The binder covers a surface made mostly of β-strands, with an adjoining loop, on an H-type lectin domain-containing protein from a marine sediment metagenome. This surface offers both hydrophobic side chains and backbone groups available for strand pairing.

Target sequence: MAIAEEDFGHSELVGGGVTTLHSHPGNVDVRSGVIINVTDGSFGIVQFAADPANRFANSPHVVLTLHGTSLAVDIPILSYVTTNSFEWNIHKGHGGTSHTWNIYWIATDAGSL

Starting minibinder, 71 residues: SNSKFGPGSHYIFKVFDEDNNELEVINDYKASGKTMEEMMELLRKKMEEFYEKHGAKDRFYTFFMEPVDDN

A model of the two together, with the target as the first chain:
């Protein structure tokens, strides 16, 4: 019944279905995490998988953000992304006292979408 | 960049597991006179040493260098 499906959600999309509007593969690889209590001026590496067989198939898109209660202006820097890691640092945006942040990160490999 | 870390700069190496438990805190590393790239290479070396010693029990780990503020 065409009317029953016009204004409802996309029940055929649950579980990674395909529609006439677009295709959506059901195997997008999304990983996320948080690095807690990081002092500005720190630098590091997140290794996505300790066993390289579990790495992303393609270098993911990575987004970083800082969460904290500090009034300081600091910048999370993403410097190098591979299929199994990203490198980061927190640029201290002023000459004031050191501050502590949580770094939230999301890494997404949508494949060939 | 060619910028080098200043006199007295030093760092602490830390390892966290996927649940943010602090697994290892390793001694003071001098950064004075090194570039950021040289310090990143040291971090990569320490990461490799960690895997050799502890194996890969968790899905992922976080490795970083934290500055010691002694101005």

In the starting complex, Tyr61, Phe63 and Met65 of the binder's third strand pair with the backbone of target Gln47, Ile45 and Phe43, respectively. The binder's first helix lies over the side chains of the same target residues, and its Arg44 forms a salt bridge with target Glu87. All structures and binding changes described here are computational predictions, not laboratory measurements. Each mutant is made from and compared with the template, the best design up to that point.

## Mutant 1: F16M and E24L

Together, F16M and E24L are predicted to be favorable for binding. In the binder's first strand, Phe16 only grazes target Ile36, while Met16 lightly touches Ile35 as well. Binder Asn20 gains a hydrogen bond to the backbone of target Ile36. Position 24, in the second strand, makes no persistent target contact as either residue. The contributions of the mutations cannot be separated, and both enter the template.

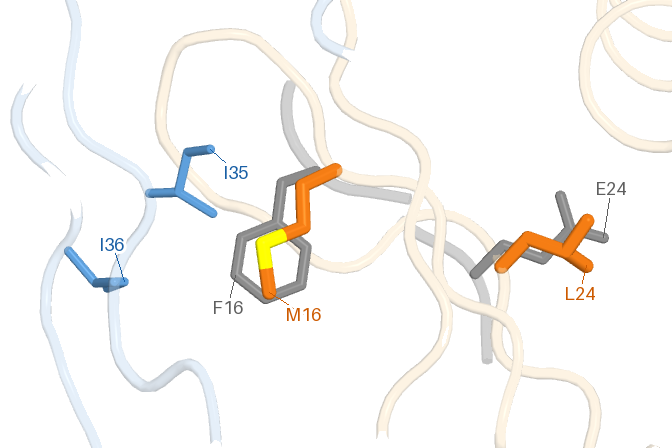
F16M and E24L with target Ile35 and Ile36, showing old side chains in gray, new ones in orange and target residues in blue. In every panel, a dashed line is a polar contact in that particular model; a bond that most other predictions lack is treated as absent in the text.

## Mutant 2: M47L

The main point about M47L is that it leaves the modelled interaction essentially unchanged. Met47, in the binder helix, rests against target Ile45 and Gln47, whereas the shorter, branched leucine keeps only Gln47. The Ile45 contact from this position therefore seems dispensable. The template retains methionine.

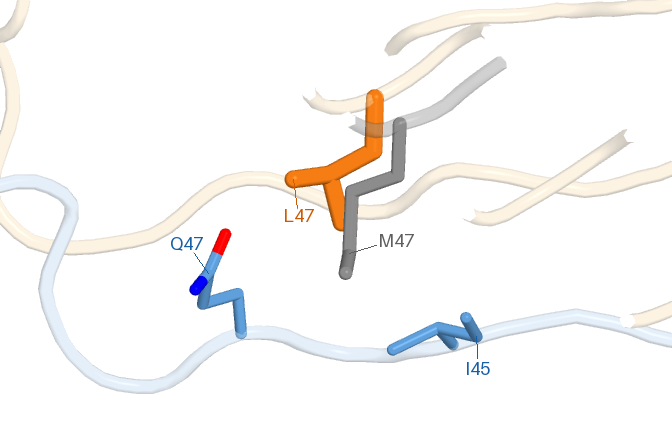
M47L beside target Ile45 and Gln47.

## Mutant 3: F60M

The F60M mutant is kept, as it is predicted to bind the target far better. In the loop before the binder's third strand, Phe60 lies against target Phe48 and Trp105. Met60 preserves these contacts and also reaches Val46, suggesting that a flexible chain fits this hydrophobic patch better than a rigid ring.

Nearby, binder Asp58 gains hydrogen bonds to the backbone of target Ala50 and Asp51, although this brings it near the like charge of Asp51. Binder Tyr51 and Ala56 lose contact with target Ala50.

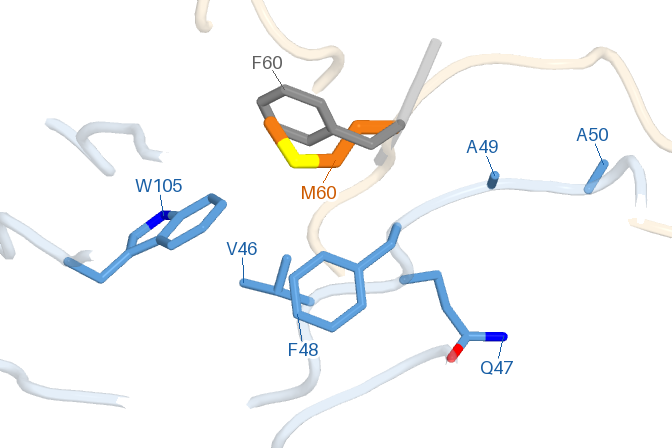
F60M among target residues including Val46, Phe48 and Trp105.

## Mutant 4: F5Y

If F5Y is made, predicted binding is comparable to that of the template. Phe5, in a binder loop, has no lasting contact with the target, while Tyr5 reaches target Phe43. Several binder residues already cover that ring, which may be why another adds little. The mutation is not adopted.

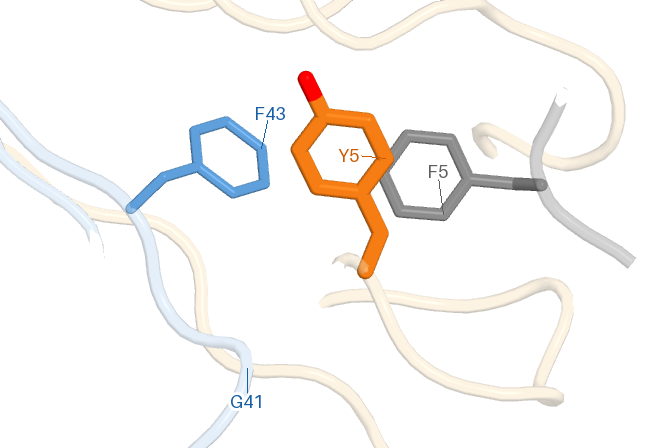
F5Y near target Gly41 and Phe43, with the old binder superimposed on the new pose.

## Mutant 5: R59K and Y61F

The combination of R59K and Y61F is neutral for computed binding. Binder loop residue 59 stays positive and only skims the target around Phe48. In the third strand, Phe61 keeps the backbone pairing with target Gln47, which does not involve the tyrosine hydroxyl. Binder Asp58 loses its bonds to the target backbone, while binder Tyr51 and Lys57 engage target Ala50, possibly in compensation. The template is unchanged.

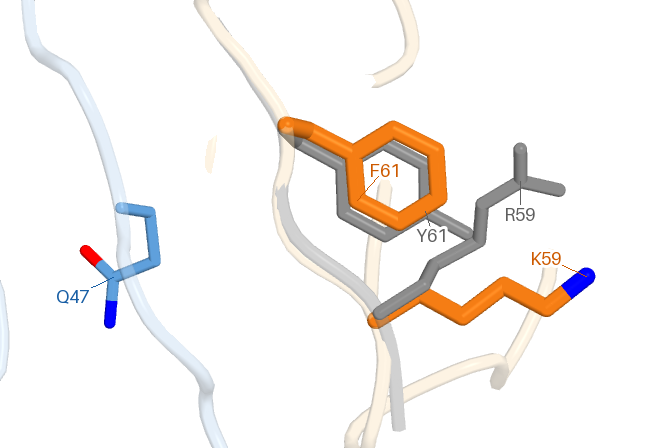
Y61F and R59K with target Gln47.

## Mutant 6: F64V and M65F

The finding for F64V with M65F is that the predicted interaction stays much the same. In the binder's third strand, the smaller Val64 still meets target Trp88, and Phe65 retains both packing and backbone pairing with target Phe43. Hydrogen bonds are lost between the residue 65 backbone and target Ser42, and between binder Glu66 and the target Thr39 backbone. The remaining contacts appear sufficient, but neither mutation is carried forward.

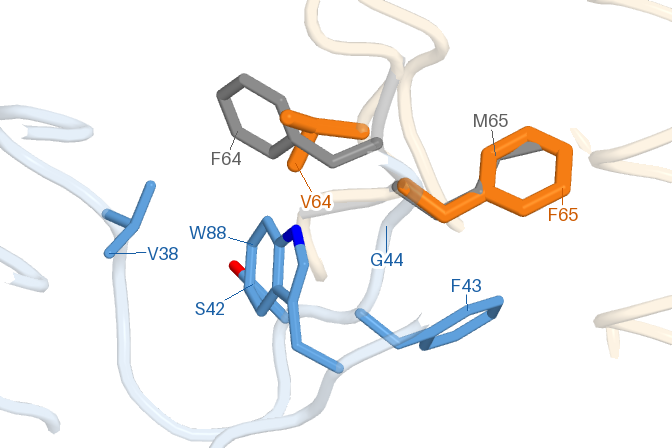
F64V and M65F with target residues including Ser42, Phe43 and Trp88.

## Mutant 7: Y11L and F64M

The mutant carrying Y11L and F64M shows neither gain nor loss in predicted binding. Leu11, in the binder's first strand, takes over the contact with target Phe43, and Met64 that with target Trp88, so neither site seems to require an aromatic ring. Binder Phe5 also reaches target Phe43, and binder Tyr51 and Lys57 replace Asp58 at target Ala50. The template stands.

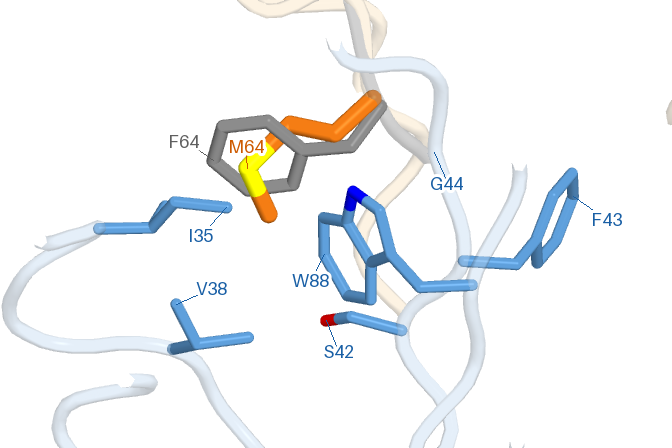
F64M with target residues including Ile35, Val38 and Trp88.

## Mutant 8: R59K

If R59K is made alone, binding is expected to be comparable. Either basic side chain sits at the margin of the interface, only brushing target Gln47, Phe48 and Ala49. The exchange of contacts around target Ala50 seen in mutant 5 recurs, so it does not depend on Y61F. Arg59 stays in the template.

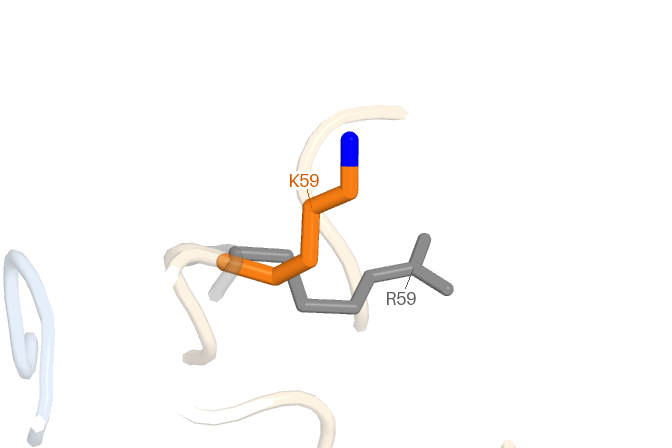
R59K, with no target residue near enough to be drawn.

## Mutant 9: Y11M and Y61D

Y11M combined with Y61D is predicted to be unfavorable for binding. Binder Met11 still touches target Phe43, and Asp61 still pairs with target Gln47. Binder Asp58 loses its bonds to the target backbone, but this also happens in neutral mutants, so the contacts give no clear explanation. Aspartate is a poor strand former and may destabilize the pairing strand, although its effect is not isolated. Both mutations are discarded.

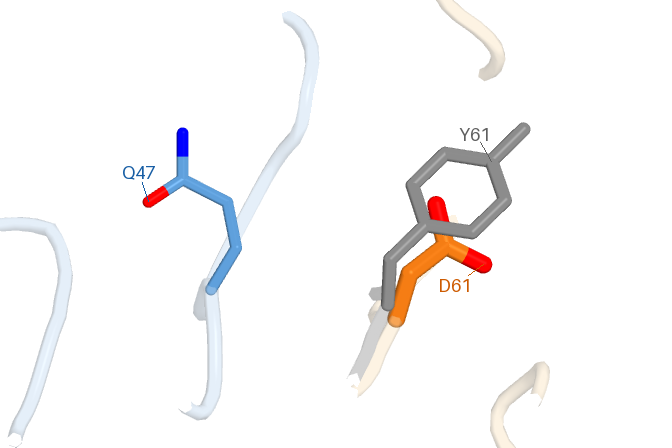
Y61D beside target Gln47.

## Mutant 10: Y11F and M16R

The key feature of Y11F with M16R is that the pair strengthens the modelled interaction. Binder Phe11 lies against target Phe43 as the tyrosine does. Where Met16 makes only glancing contact, Arg16 forms a hydrogen bond to the backbone of target Ile36, while binder Met40 loses contact with target Ile45. A long hydrogen-bond donor suits an exposed backbone carbonyl and plausibly accounts for the gain, though Y11F may contribute. Both mutations join the template.

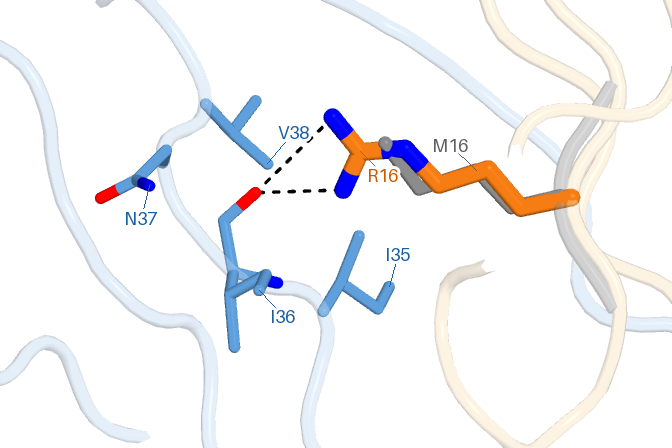
M16R alongside target Ile35, Ile36, Asn37 and Val38.

## Mutant 11: R59K and T62I

The mutant with R59K and T62I is computed to bind no better and no worse. Binder Lys59 remains peripheral, and Ile62 in the third strand meets target Ile35 just as threonine does. Both are β-branched residues suited to a strand, and the added hydrophobicity finds no new partner. Binder Met40 and Tyr51 gain packing as Asp58 releases the target backbone. Neither mutation is retained.

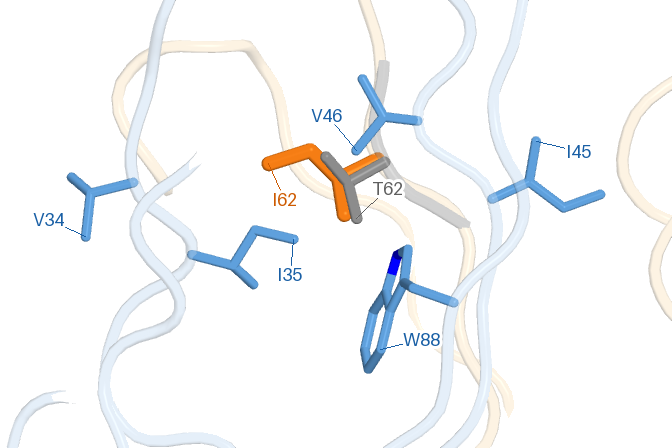
T62I with target residues including Ile35, Val46 and Trp88.

## Mutant 12: N20M and E66I

If N20M and E66I are made, binding is expected to be poorer. In the template, binder loop residue Asn20 hydrogen bonds to the backbone of target Val34 and Ile36, and Glu66 in the third strand bonds to the backbone and side chain of target Thr39. The nonpolar replacements stay against Ile36 and Thr39 but form none of these bonds. This loss is the likely cause, though the share of each site is unknown. The template keeps Asn20 and Glu66.

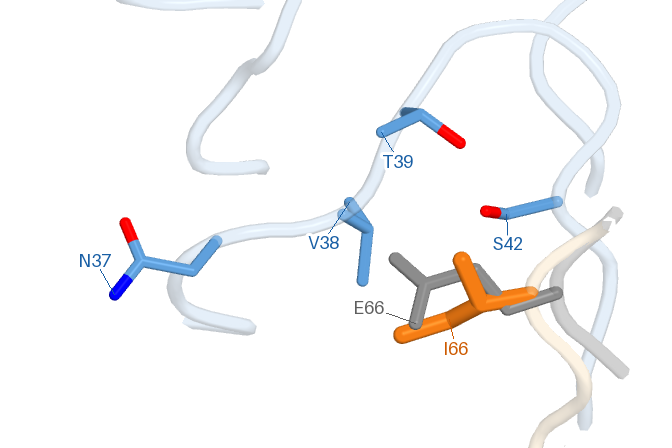
E66I near target Asn37, Val38, Thr39 and Ser42.

## Mutant 13: D58V

D58V is neutral for predicted binding. Binder loop residue Asp58 hydrogen bonds to target Asn54 and to the backbone of Ala50 and Asp51, whereas valine scarcely reaches Ala50. Binder Ala56, Arg59 and Tyr61 engage that alanine instead. These contacts, with relief of the repulsion from target Asp51, may offset the lost bonds and some lost packing on target Val46 and Gln47. The template is unchanged.

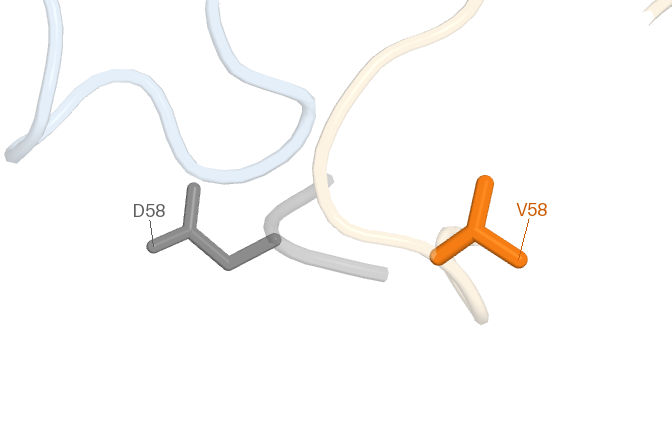
D58V with the old binder overlaid on the new pose and no target residue close enough to show.

## Mutant 14: M47R

The result for M47R is that it leaves the computed strength of the interaction about the same. From the binder helix, Arg47 maintains packing on target Ile45 and replaces packing on Gln47 with a hydrogen bond. Its aliphatic stem can apparently stand in for methionine, while its polar tip brings no net benefit. Met47 is retained.

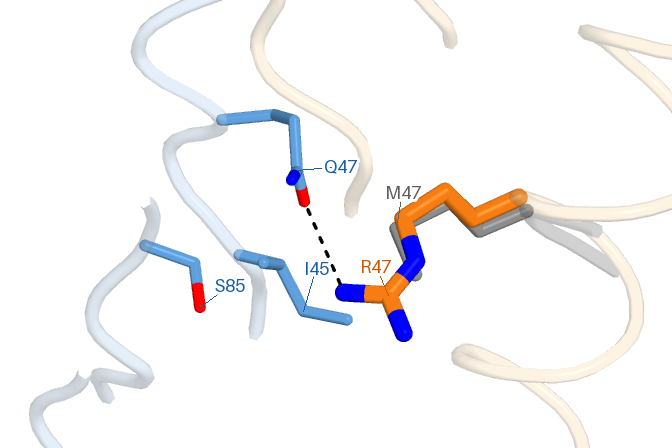
M47R with target Ile45, Gln47 and Ser85.

## Mutant 15: R16H and D69E

The mutant bearing R16H and D69E is dropped, since it is predicted to bind worse. Binder His16 only grazes target Ile36 and lacks the arginine's hydrogen bond to its backbone. Near the binder's C-terminus, Glu69 bonds to target Ser98, whereas Asp69 has no stable contact. Histidine is probably too short to replace arginine, a reading consistent with mutant 10, although neither mutant changes position 16 alone.

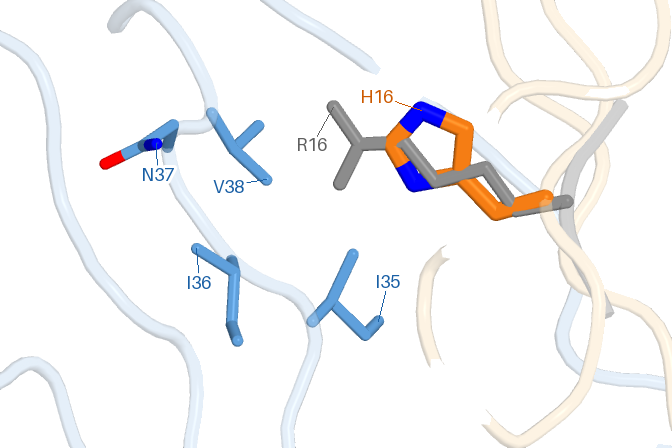
R16H alongside target Ile35, Ile36, Asn37 and Val38.

## Mutant 16: D58Q

If D58Q is made, modelled binding remains comparable. Although glutamine can form hydrogen bonds, Gln58 reproduces none of the aspartate's and merely brushes target Ala50. As with valine, the like-charge approach to target Asp51 disappears and binder Ala56 and Arg59 take up contact with target Ala50, suggesting a similar trade. The mutation is not adopted.

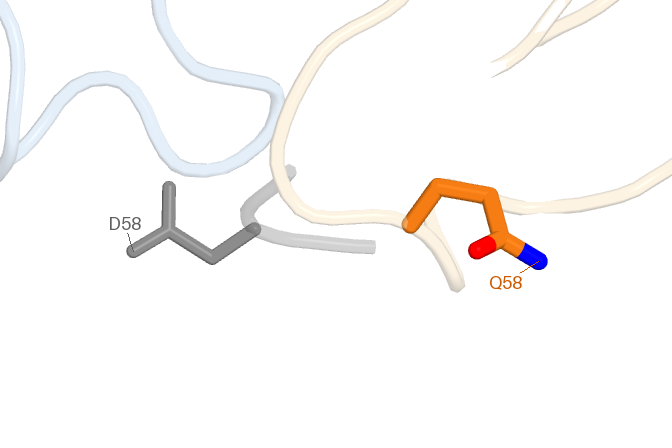
D58Q with the old binder superimposed on the new pose and no target residue within drawing range.

## Mutant 17: F64M and P67V

F64M together with P67V is computed to be neutral for binding. Binder Met64 keeps the contact with target Trp88 and adds Val38. At the end of the third strand, Pro67 rests on target Thr39, Gly41 and Ser42. Valine keeps only the Thr39 packing, but its backbone, which has the amide hydrogen that proline lacks, bonds to Ser42. Gains and losses may cancel, and the template stands.

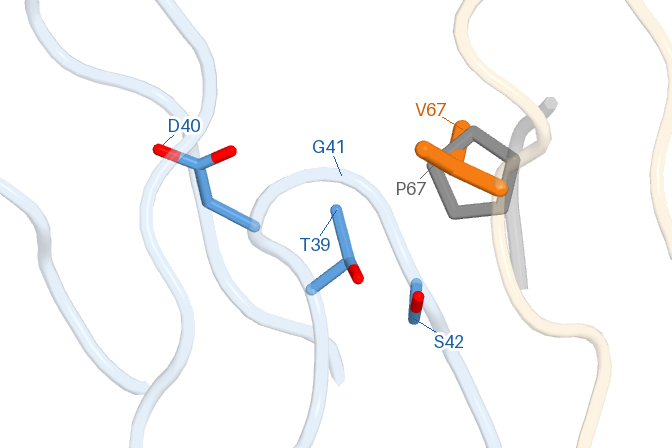
P67V beside target Thr39, Asp40, Gly41 and Ser42.

## Mutant 18: D58S

The point to note about D58S is that it has little effect on the predicted interaction. The small serine makes only slight contact with target Ala50 and loses the aspartate's hydrogen bonds, while binder Ala56, Arg59 and Tyr61 engage that alanine. The similar results with valine, glutamine and serine suggest that this binder loop has alternative arrangements of about equal value. Asp58 remains in the template.

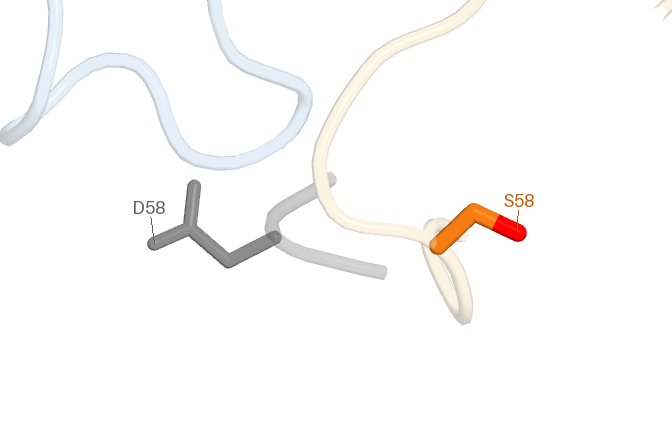
D58S with the old binder overlaid on the new pose and no target residue near enough to appear.

## Mutant 19: F63R

The F63R mutant is set aside, as its predicted binding is weaker. In the middle of the binder's third strand, Arg63 keeps the backbone pairing with target Ile45, gains packing on that residue, and exchanges packing on target Gln47 for a hydrogen bond. Binder Met47, however, loses contact with both. A charged group here probably disturbs the hydrophobic junction of helix, strand and target by more than the new contacts repay.

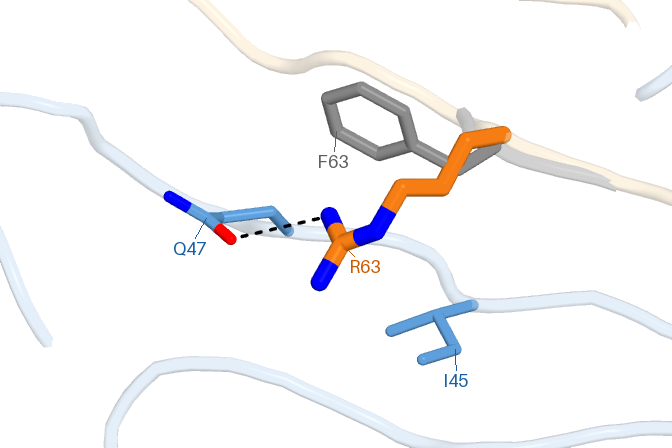
F63R with target Ile45 and Gln47.

## The final design and the target's preferences

The best design overall is mutant 10, which differs from the start by Y11F, F16R, E24L and F60M. It is predicted to bind far better than the starting design, and its interface is modelled with confidence.

Final sequence: SNSKFGPGSHFIFKVRDEDNNELLVINDYKASGKTMEEMMELLRKKMEEFYEKHGAKDRMYTFFMEPVDDN

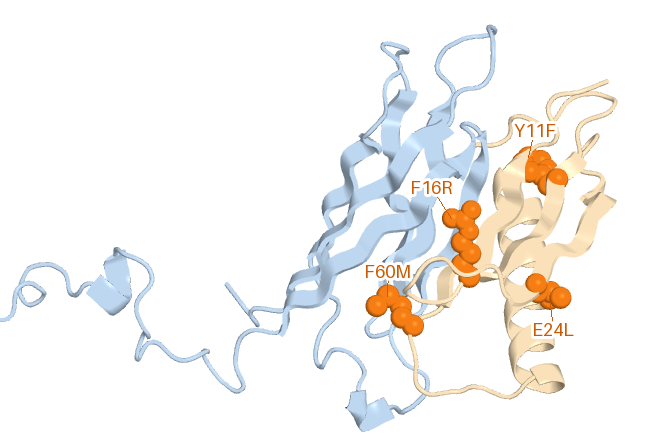
The whole final complex, with the target in pale blue, the binder in pale orange and side chains that differ from the start as orange spheres.

The predictions favor a binder that pairs with the backbone of target Gln47, Ile45 and Phe43 through strand positions 61, 63 and 65, each bearing an aromatic or other hydrophobic side chain. Binder Phe11, Met36, Met39, Met40 and Leu43 surround target Phe43, binder Leu43 and Met47 cover target Ile45, and binder Arg44 meets the charge of target Glu87. The clearest single preference is for methionine over phenylalanine at binder position 60, against target Val46, Phe48 and Trp105.

Around this core, the predictions favor side chains that hydrogen bond to the target backbone: binder Arg16 to Ile36, Asn20 to Val34 and Ile36, and Glu66 to Thr39. The evidence for these comes from paired mutations. The substitutions tried at binder positions 5, 47, 58, 59, 62, 64, 65 and 67 are tolerated without predicted gain, even when they add a contact. The predictions argue against arginine at position 63 and, less directly, against aspartate at 61, histidine in place of Arg16, and nonpolar residues at 20 and 66 together.